The target was replication factor A protein 3 from Diversisporales, or possibly one domain of it: MSDVINKATPRINSTLLSKYRNEVVRLIGRVKESSKNSAVLEASDKGQIRILLSPETILQANKIVEIIGRVRDDHSLQELNTTNFGEEFDLDLYENAVQVAQKYSKLFF

The starting binder was a 112-residue nanobody, numbered here sequentially rather than by an antibody scheme: EVQLVESGGGLVQAGGSLRLSCVASGIISNFDFAAWYRQPPGNERDWVATIFRDVTRYADSVKGRFTVSRDNAKNTLYLQMNSLEPEDTATYYCWDSDSDIWGQGTLVTVSS

Modelled complex:
């Protein structure tokens, strides 16, 4: 039986981009800078990720957002959906959850 | 498919207690990683508490007064609120990581 968790929309940090090239993933991070059609987020592992924004999406610096997006070959993340979490989110616990999910992804059949 | 419904809000006097519930329907979530947020009238949504497995974290403003917990058999996340203050007046929302959705909110009004 295929691994249902591996086929879901996984939650990632910056180091996992290469693993999920051309897949749709979920990432929560803090907006470091934003401009038209692009942004830089700081992920839960402190890595920075360039986000390719859809034309309608406006991000504000220092806000916490979740990006659902497709990982590009250059390790940027092409945004498909964005959710605002305000100014606070427990990124340290999120990082723990990312690591746990990666550790146990091979246990589901 | 998955819905989150908050309940347990209401009008309570300062110093009182309330227990909020967030009920999930569906087979995807057990609230392994979840959070409570609140939105005071006329303000933005503020973080209240987070739970991941056995670890809980709280905003400084509620630490020692609020407790987050879950009952996986009932697919329910709880927020026990003690020693309530007028500043706790807000609509309370739950968020669940696996389903990645928010509930509709339940209003808590704390009168002096």
């Amino acid at each position: 039986m295929s691994d249902v968790i591996n086929k879901a929309t996984p939650r990632i940090n910056s180091t996992l981009l290469s693993k999920y090239r051309n897949e749709v993933v979920r990432l929560i991070g803090r907006v470091k800078e934003s401009s038209k059609n692009s942004a830089v987020l700081e992920a839960s592992d402190k890595g920075q990720i360039r986000i390719l924004l859809s034309p309608e999406t406006i991000l504000q610096a220092n806000k916490i957002v979740e990006i659902i997006g497709r990982v590009r070959d250059d390790h940027s993340l092409q945004e498909l959906n964005t959710t605002n979490f305000g100014e606070e989110f427990d990124l340290d616990l999120y990082e723990n959850a990312v690591q746990v999910a990666q550790k146990y992804s091979k246990l589901f059949f | 498919e998955v819905q989150l419904v908050e309940s347990g809000g209401g009008l309570v006097q300062a110093g009182g207690s309330l227990r909020l519930s967030c009920v999930a329907s569906g087979i995807i979530s057990n609230f392994d990683f979840a959070a409570w947020y609140r939105q005071p009238p006329g303000n933005e949504r503020d973080w209240v508490a987070t739970i991941f497995r056995d670890v809980t974290r709280y905003a400084d403003s509620v630490k020692g007064r609020f407790t987050v917990s879950r009952d996986n058999a009932k697919n329910t996340l709880y927020l026990q609120m003690n020693s309530l203050e007028p500043e706790d007046t807000a609509t309370y929302y739950c968020w669940d990581s696996d389903s990645d959705i928010w509930g509709q909110g339940t209003l808590v009004t704390v009168s002096s």

The site combined a helical face of the target (L93, Y94, N96, A97, V100), the preceding loop (E88, F89, D90) and a neighbouring patch containing R11, R26, I28, E66 and F85. The binder's F33 in CDR1 and F52 in CDR2 lay against the helix, its R57 paired with target D90, and its CDR3 covered the patch around R11. All structures and binding effects described here were computed by a model, not measured at the bench. Each trial edited the best binder so far, called the reference, and was compared with it.

Trial 1, D100E, ranked far lower. The binder's D100 in CDR3 had formed salt bridges with target R11 and R26, while lying close to the like-charged E66. Glutamate kept the charge and added only a methylene, yet the model could no longer place the binder reliably. The longer side chain may have fitted poorly among these closely spaced charges, and the starting design remained the reference.

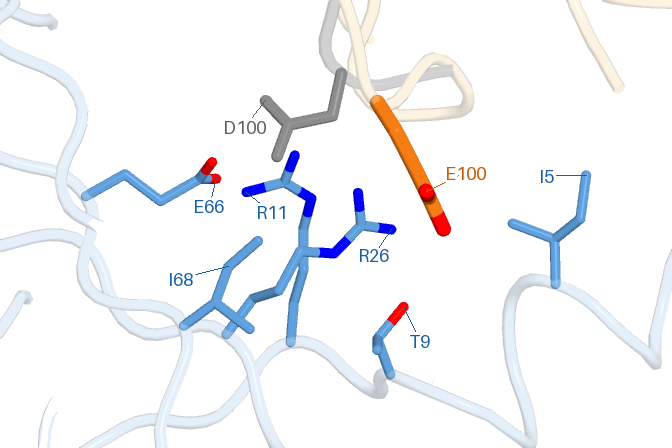
D100E near target R11, R26 and E66, with the old side chain gray, the new one orange and target residues blue. In every panel, a dashed line is a polar contact in that particular model; a bond that most other predictions lack is treated as absent in the text.

With F33Y/R53M/R57M in trial 2, predicted binding was much weaker. The binder's F33 had nestled among target F89, L93, Y94 and A97, its R53 had touched V100, and its R57 had paired with D90. No dependable pose emerged. A hydroxyl in a hydrophobic pocket and a lost salt bridge were both plausible costs, but they could not be separated.

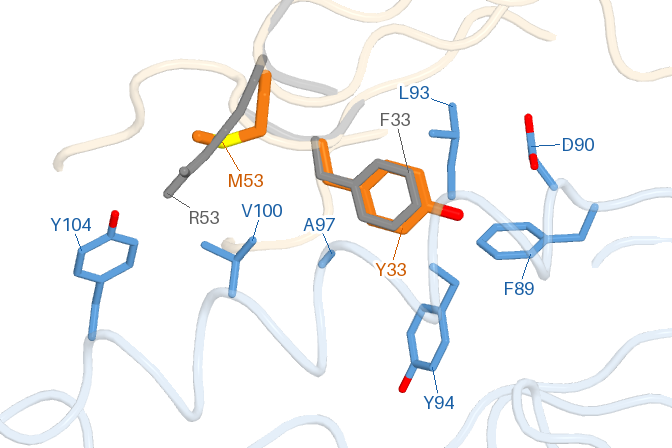
F33Y and R53M, overlaid on the earlier pose, near target F89, L93, Y94, A97 and V100.

In trial 3, D32E/D100G/I101V came out ahead in the prediction and became the reference. Binder positions 32 and 101 had no stable contact before or after. Glycine at 100 gave up the salt bridges and only grazed target R11, R26 and E66, while the binder's W95 lost its contact with R11. Relief from repulsion by E66, or extra backbone freedom, may have outweighed these losses, though no single edit could take the credit.

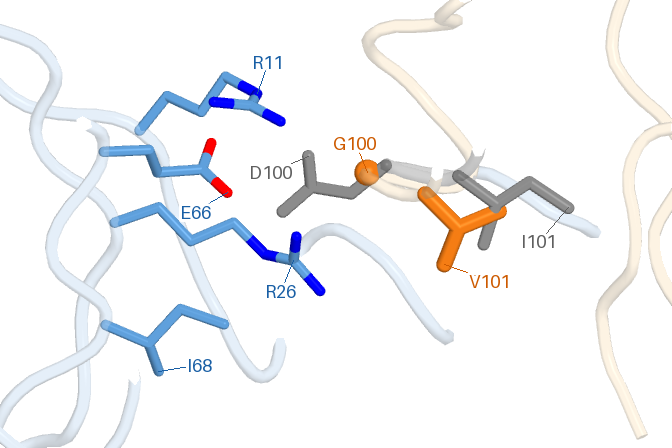
D100G and I101V near target R11, R26, E66 and I68.

Trial 4 introduced S97W, which ranked higher and was kept. This CDR3 serine had hydrogen-bonded to target R11 through both its backbone and its side chain. Tryptophan preserved the backbone bond and laid its ring against target R11, Y94, A97 and V98. As a lone edit, it gave good evidence that covering this largely nonpolar surface was worth more than the serine's hydroxyl.

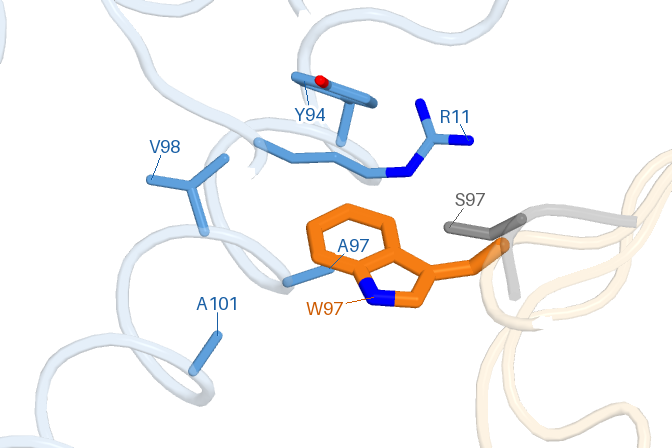
S97W among target R11, Y94, A97, V98 and A101.

F33K/W97L, in trial 5, fell far behind in the prediction. Both of the binder's original rings had rested on target Y94 and A97, and without them the pose was uncertain. Lysine probably suited the hydrophobic pocket poorly, and leucine offered less surface than tryptophan.

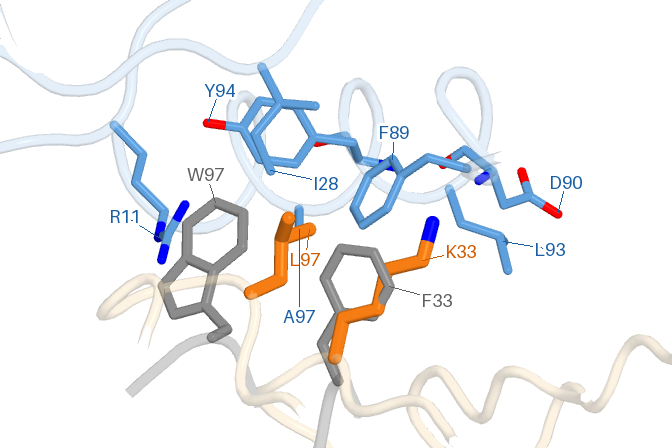
F33K and W97L, overlaid on the earlier pose, near target R11, F89, L93, Y94 and A97.

Predicted binding was also much weaker for R53L/W97D/V101I in trial 6, which gave no reliable placement. The binder's R53 had touched target V100, whereas its V101 had no steady partner. Aspartate at 97 might in principle have paired with target R11, but it could not reproduce the ring's cover of Y94, A97 and V98. That loss was a likely contributor.

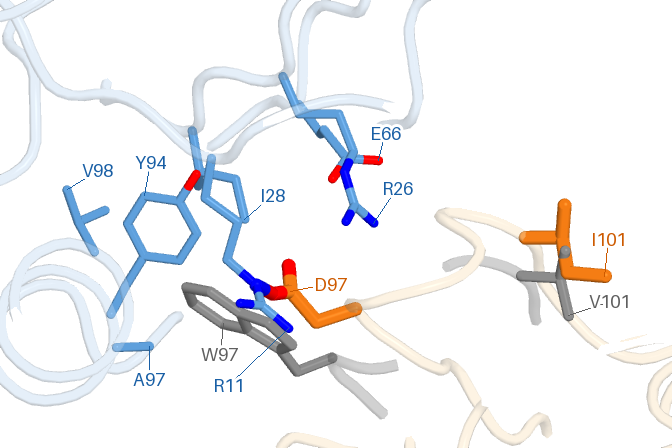
W97D and V101I near target R11, R26, Y94, A97 and V98.

Trial 7, E32N/D98T, ranked higher and became the reference. Neither acidic residue had held a steady contact. Now the binder's N32 leaned on target F108, and its T98 brushed I5 and F109. Elsewhere, the binder's W95 regained target R11 and its W97 reached A101, although its R53 slipped away from V100. Neutral side chains may have been easier to seat beside the target's aromatic tail, but the two edits were not tested apart.

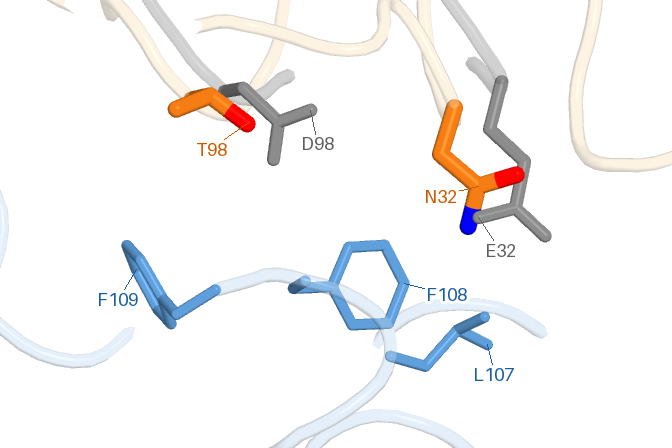
E32N and D98T beside target L107, F108 and F109.

In trial 8, I27Y/R53H/G100R ranked far lower, with no trustworthy pose. The binder's I27 in CDR1 had packed against target I5, while its R53 and G100 had made only glancing contacts. Arginine at 100 would have brought bulk and positive charge next to target R11 and R26, a possible cause among the three changes.

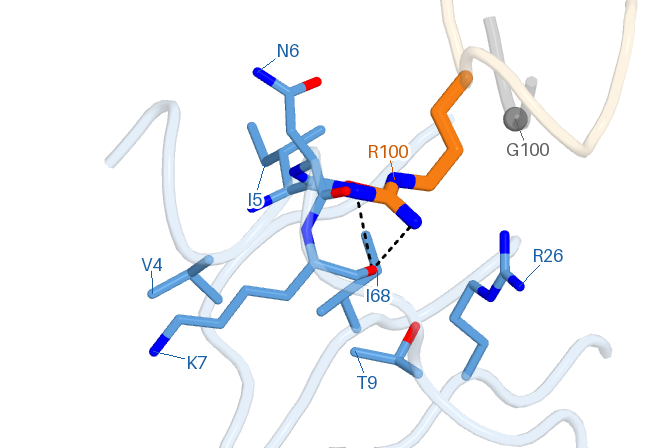
G100R near target I5, K7, T9, R26 and I68.

The combination I27T/N32D/F33K in trial 9 came out far behind in the prediction. The binder adopted a different pose, in which its T27 had no lasting partner and its D32 paired with target R70. Its K33 formed salt bridges with target E56 and E79, hydrogen-bonded to S54 and the L80 backbone, and packed against L80. These replaced the earlier nonpolar contacts with target I5, F108 and the helical pocket, showing that new polar contacts alone did not signal a better design.

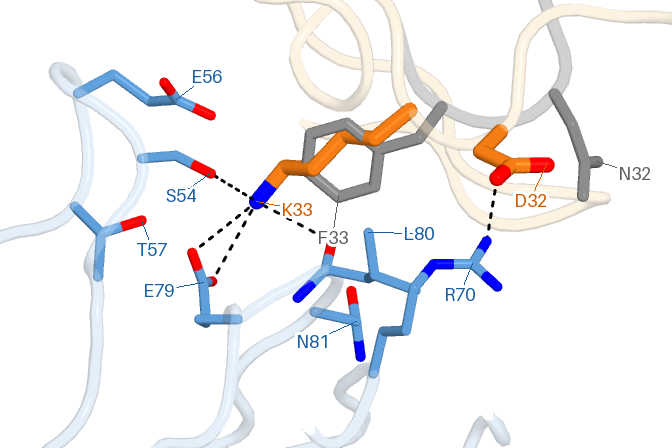
F33K and N32D near target S54, E56, R70, E79 and L80, with the earlier binder overlaid on the variant's pose.

For F33L/T98P in trial 10, predicted binding was far weaker and the pose was unresolved. Leucine removed the aromatic ring from the pocket formed by target F89, L93, Y94 and A97. The binder's T98 had only skimmed the target, but proline could have distorted the backbone next to its W97.

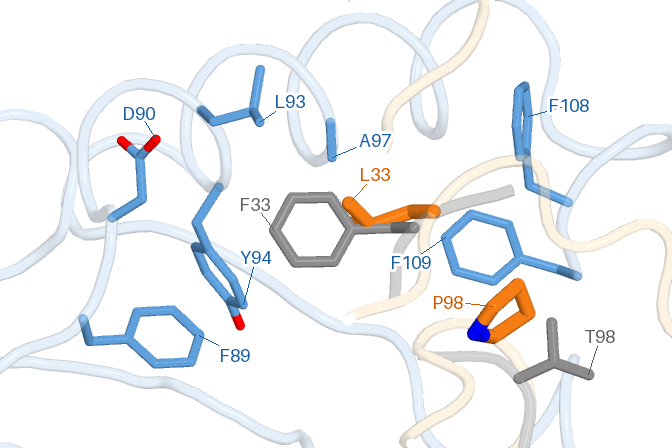
F33L and T98P near target F89, L93, Y94, A97, F108 and F109.

Trial 11, I27Y/F33L, ranked lower. The binder's Y27 made only faint contact with target I5, and its L33 retained just Y94 of the pocket residues. Its R57 gained packing against target L93, while its W95 lost R11. Leucine appeared to fill the pocket less completely than phenylalanine, although the edit at 27 may have shared the cost.

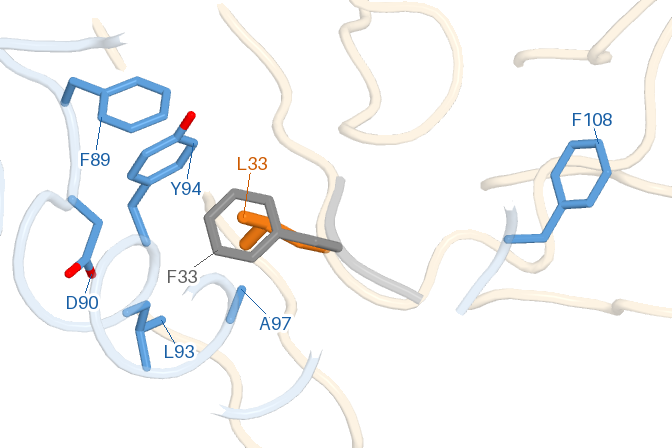
F33L near target F89, L93, Y94 and A97.

In trial 12, T50I/R57L finished far behind in the prediction. Both CDR2 residues had met target D90, T50 by packing and R57 through a salt bridge. With two hydrocarbon side chains there, the model found no convincing pose, perhaps because the carboxylate was left without a polar partner.

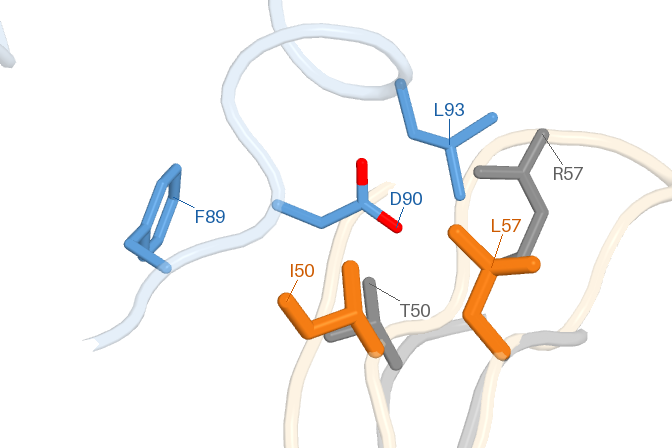
R57L and T50I, overlaid on the earlier pose, near target F89, D90 and L93.

F33W/R57N ranked far lower in trial 13, again without a settled pose. Tryptophan enlarged the ring facing target F89, L93, Y94 and A97, and asparagine lacked the charge and reach that arginine had offered to D90. Either change could have been responsible.

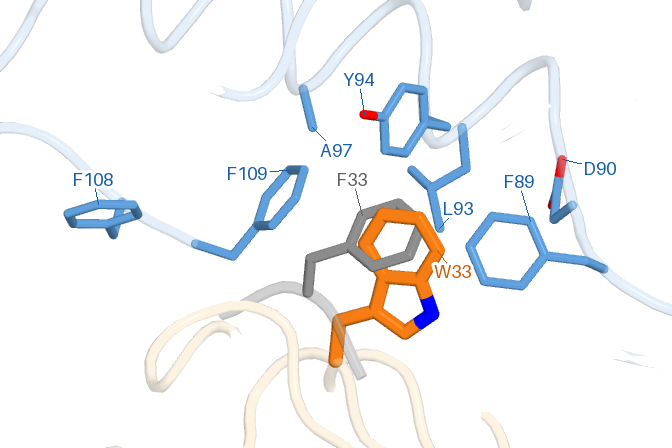
F33W near target F89, L93, Y94, A97 and F108.

Trial 14 made the edits T50V/G100N, and predicted binding was much weaker. The binder's V50 packed against target L93 instead of D90, and its N100 gained packing and a hydrogen bond with R26. Meanwhile, binder F33 lost target F89, binder W95 lost I28, and binder Y37 lost its hydrogen bond to the E88 backbone. The local gains seemed to come at the price of poorer seating across the centre of the interface.

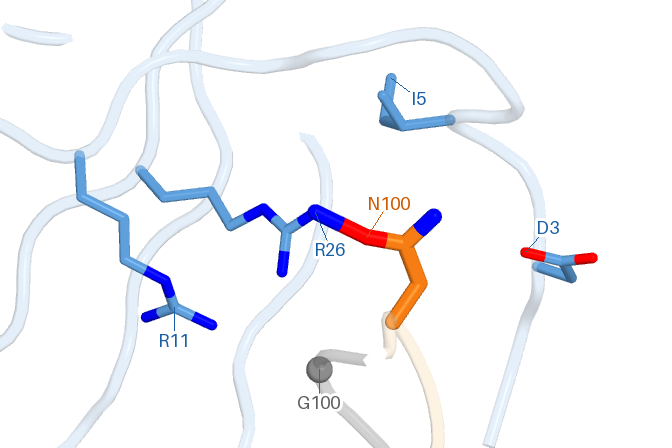
G100N near target D3, I5, R11 and R26.

With I27V/F33W/T50V in trial 15, the design ranked far lower and could not be placed with confidence. The edits trimmed the side chain touching target I5, enlarged the ring in the helical pocket and removed a hydroxyl beside D90. Their individual effects could not be told apart.

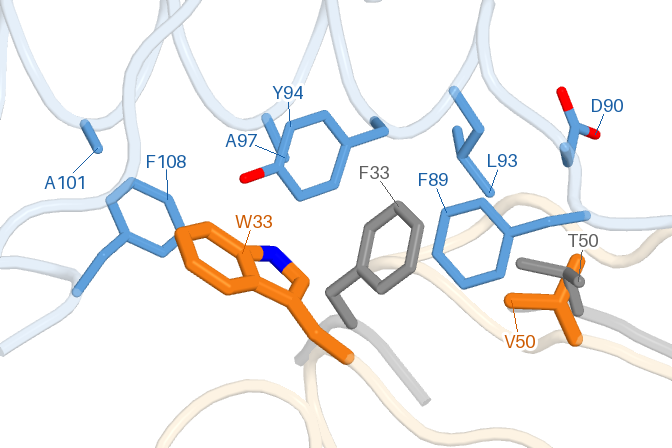
F33W and T50V near target F89, D90, L93, Y94 and A97.

In trial 16, R57H came out behind in the prediction. Histidine still reached target D90, but a hydrogen bond replaced the salt bridge, and the binder's N32 lost contact with target F108. This single edit suggested that a shorter, mostly neutral donor only partly substituted for arginine.

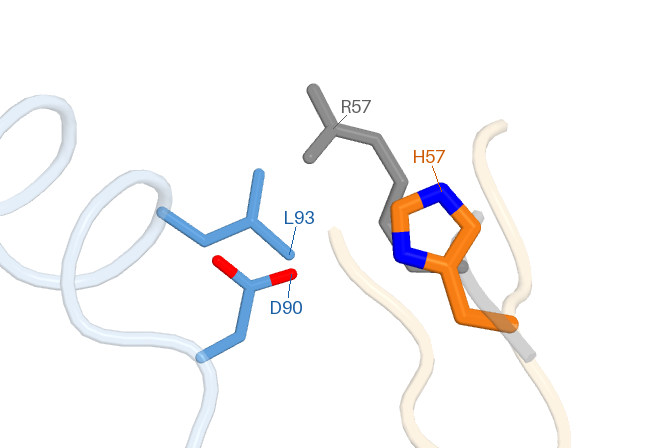
R57H beside target D90 and L93.

Predicted binding was far weaker with F52I/G100A in trial 17, and no clear pose remained. The binder's F52 had spread over target L93, N96, A97, V100 and F108, a span that isoleucine probably could not match. Alanine also added a methyl group near target R11 and R26 and restricted the CDR3 backbone, so the loss could not be assigned to position 52 alone.

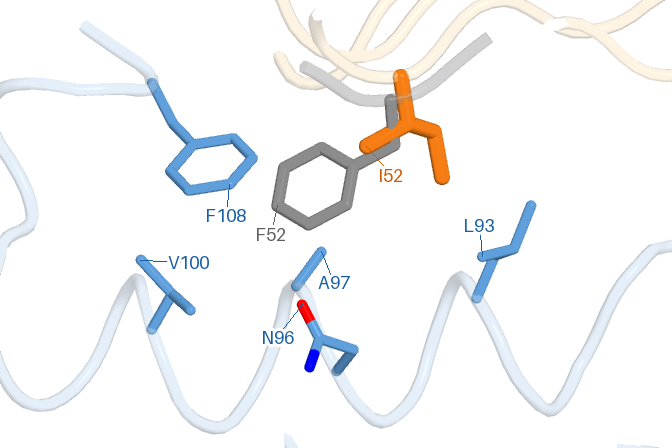
F52I near target L93, N96, A97, V100 and F108.

Trial 18 tested F33W alone, and it ranked far lower, with the pose left uncertain. This edit was therefore sufficient for a large setback, and it could account for trials 13 and 15. The pocket of target F89, L93, Y94 and A97 apparently required a particular shape, which a larger aromatic ring did not supply.

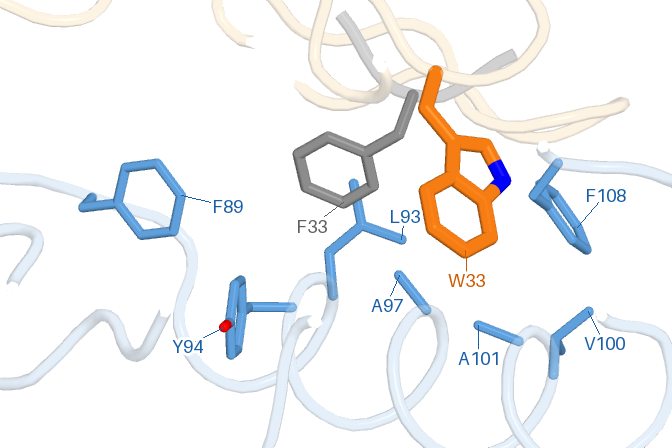
F33W among target F89, L93, Y94, A97 and V100.

N32Q/F33G, in trial 19, came out far behind in the prediction and yielded no credible pose. Glutamine lengthened the side chain that had met target F108, while glycine left nothing to occupy the helical pocket. The vacancy was the likelier cause, though it was not isolated.

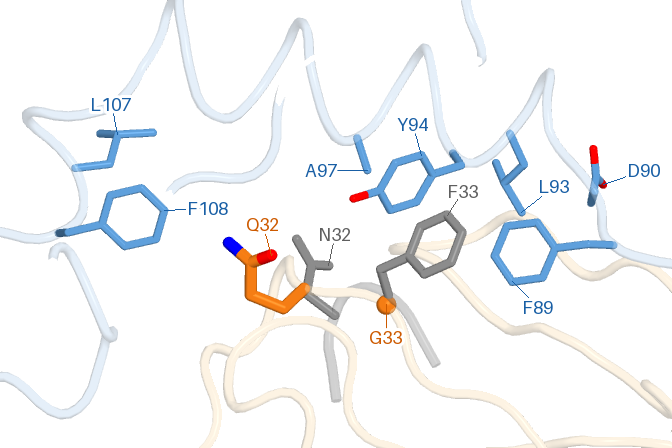
F33G and N32Q near target F89, L93, Y94, A97 and F108.

The best design was thus the reference from trial 7, which carried D32N/S97W/D98T/D100G/I101V relative to the start. It ranked far higher than the starting nanobody, and its interface was predicted with confidence.

Its sequence was: EVQLVESGGGLVQAGGSLRLSCVASGIISNFNFAAWYRQPPGNERDWVATIFRDVTRYADSVKGRFTVSRDNAKNTLYLQMNSLEPEDTATYYCWDWTSGVWGQGTLVTVSS

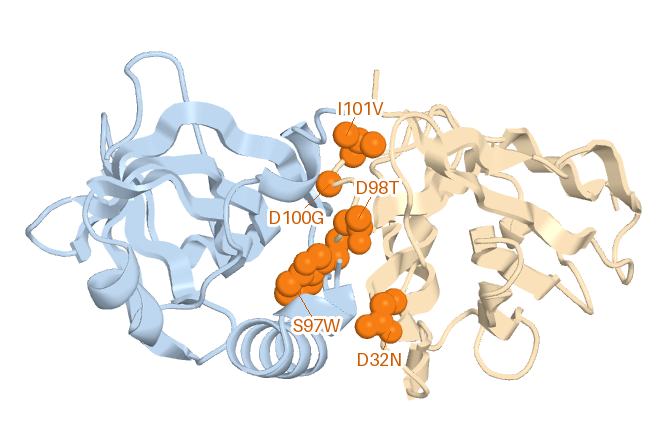
The whole final complex, with the target pale blue, the binder pale orange and side chains that differ from the start as orange spheres.

For this target, the predictions favored aromatic side chains of the right size on the nonpolar surface. At binder position 33, that meant phenylalanine against target F89, L93, Y94 and A97, since every design that replaced it ranked lower. At 97, it meant tryptophan spanning target R11 and the helix while keeping its backbone hydrogen bond. Binder F52 covered more of the helix, and binder W95 and W102 rested on target F85, although F52 was changed only in combination and those two tryptophans were never varied.

Around this core, the predictions favored arginine at binder position 57 facing target D90, with threonine retained at 50 and isoleucine at 27. Neutral N32 and T98 and the minimal G100 were also favored, each on evidence from combined edits. The untested framework residues Y37 and W47 held target E88, and binder E44 paired with target K63. The changes to avoid were resizing or charging the side chain at 33, shrinking the ring at 97, removing the positive charge at 57 and putting a long side chain at 100.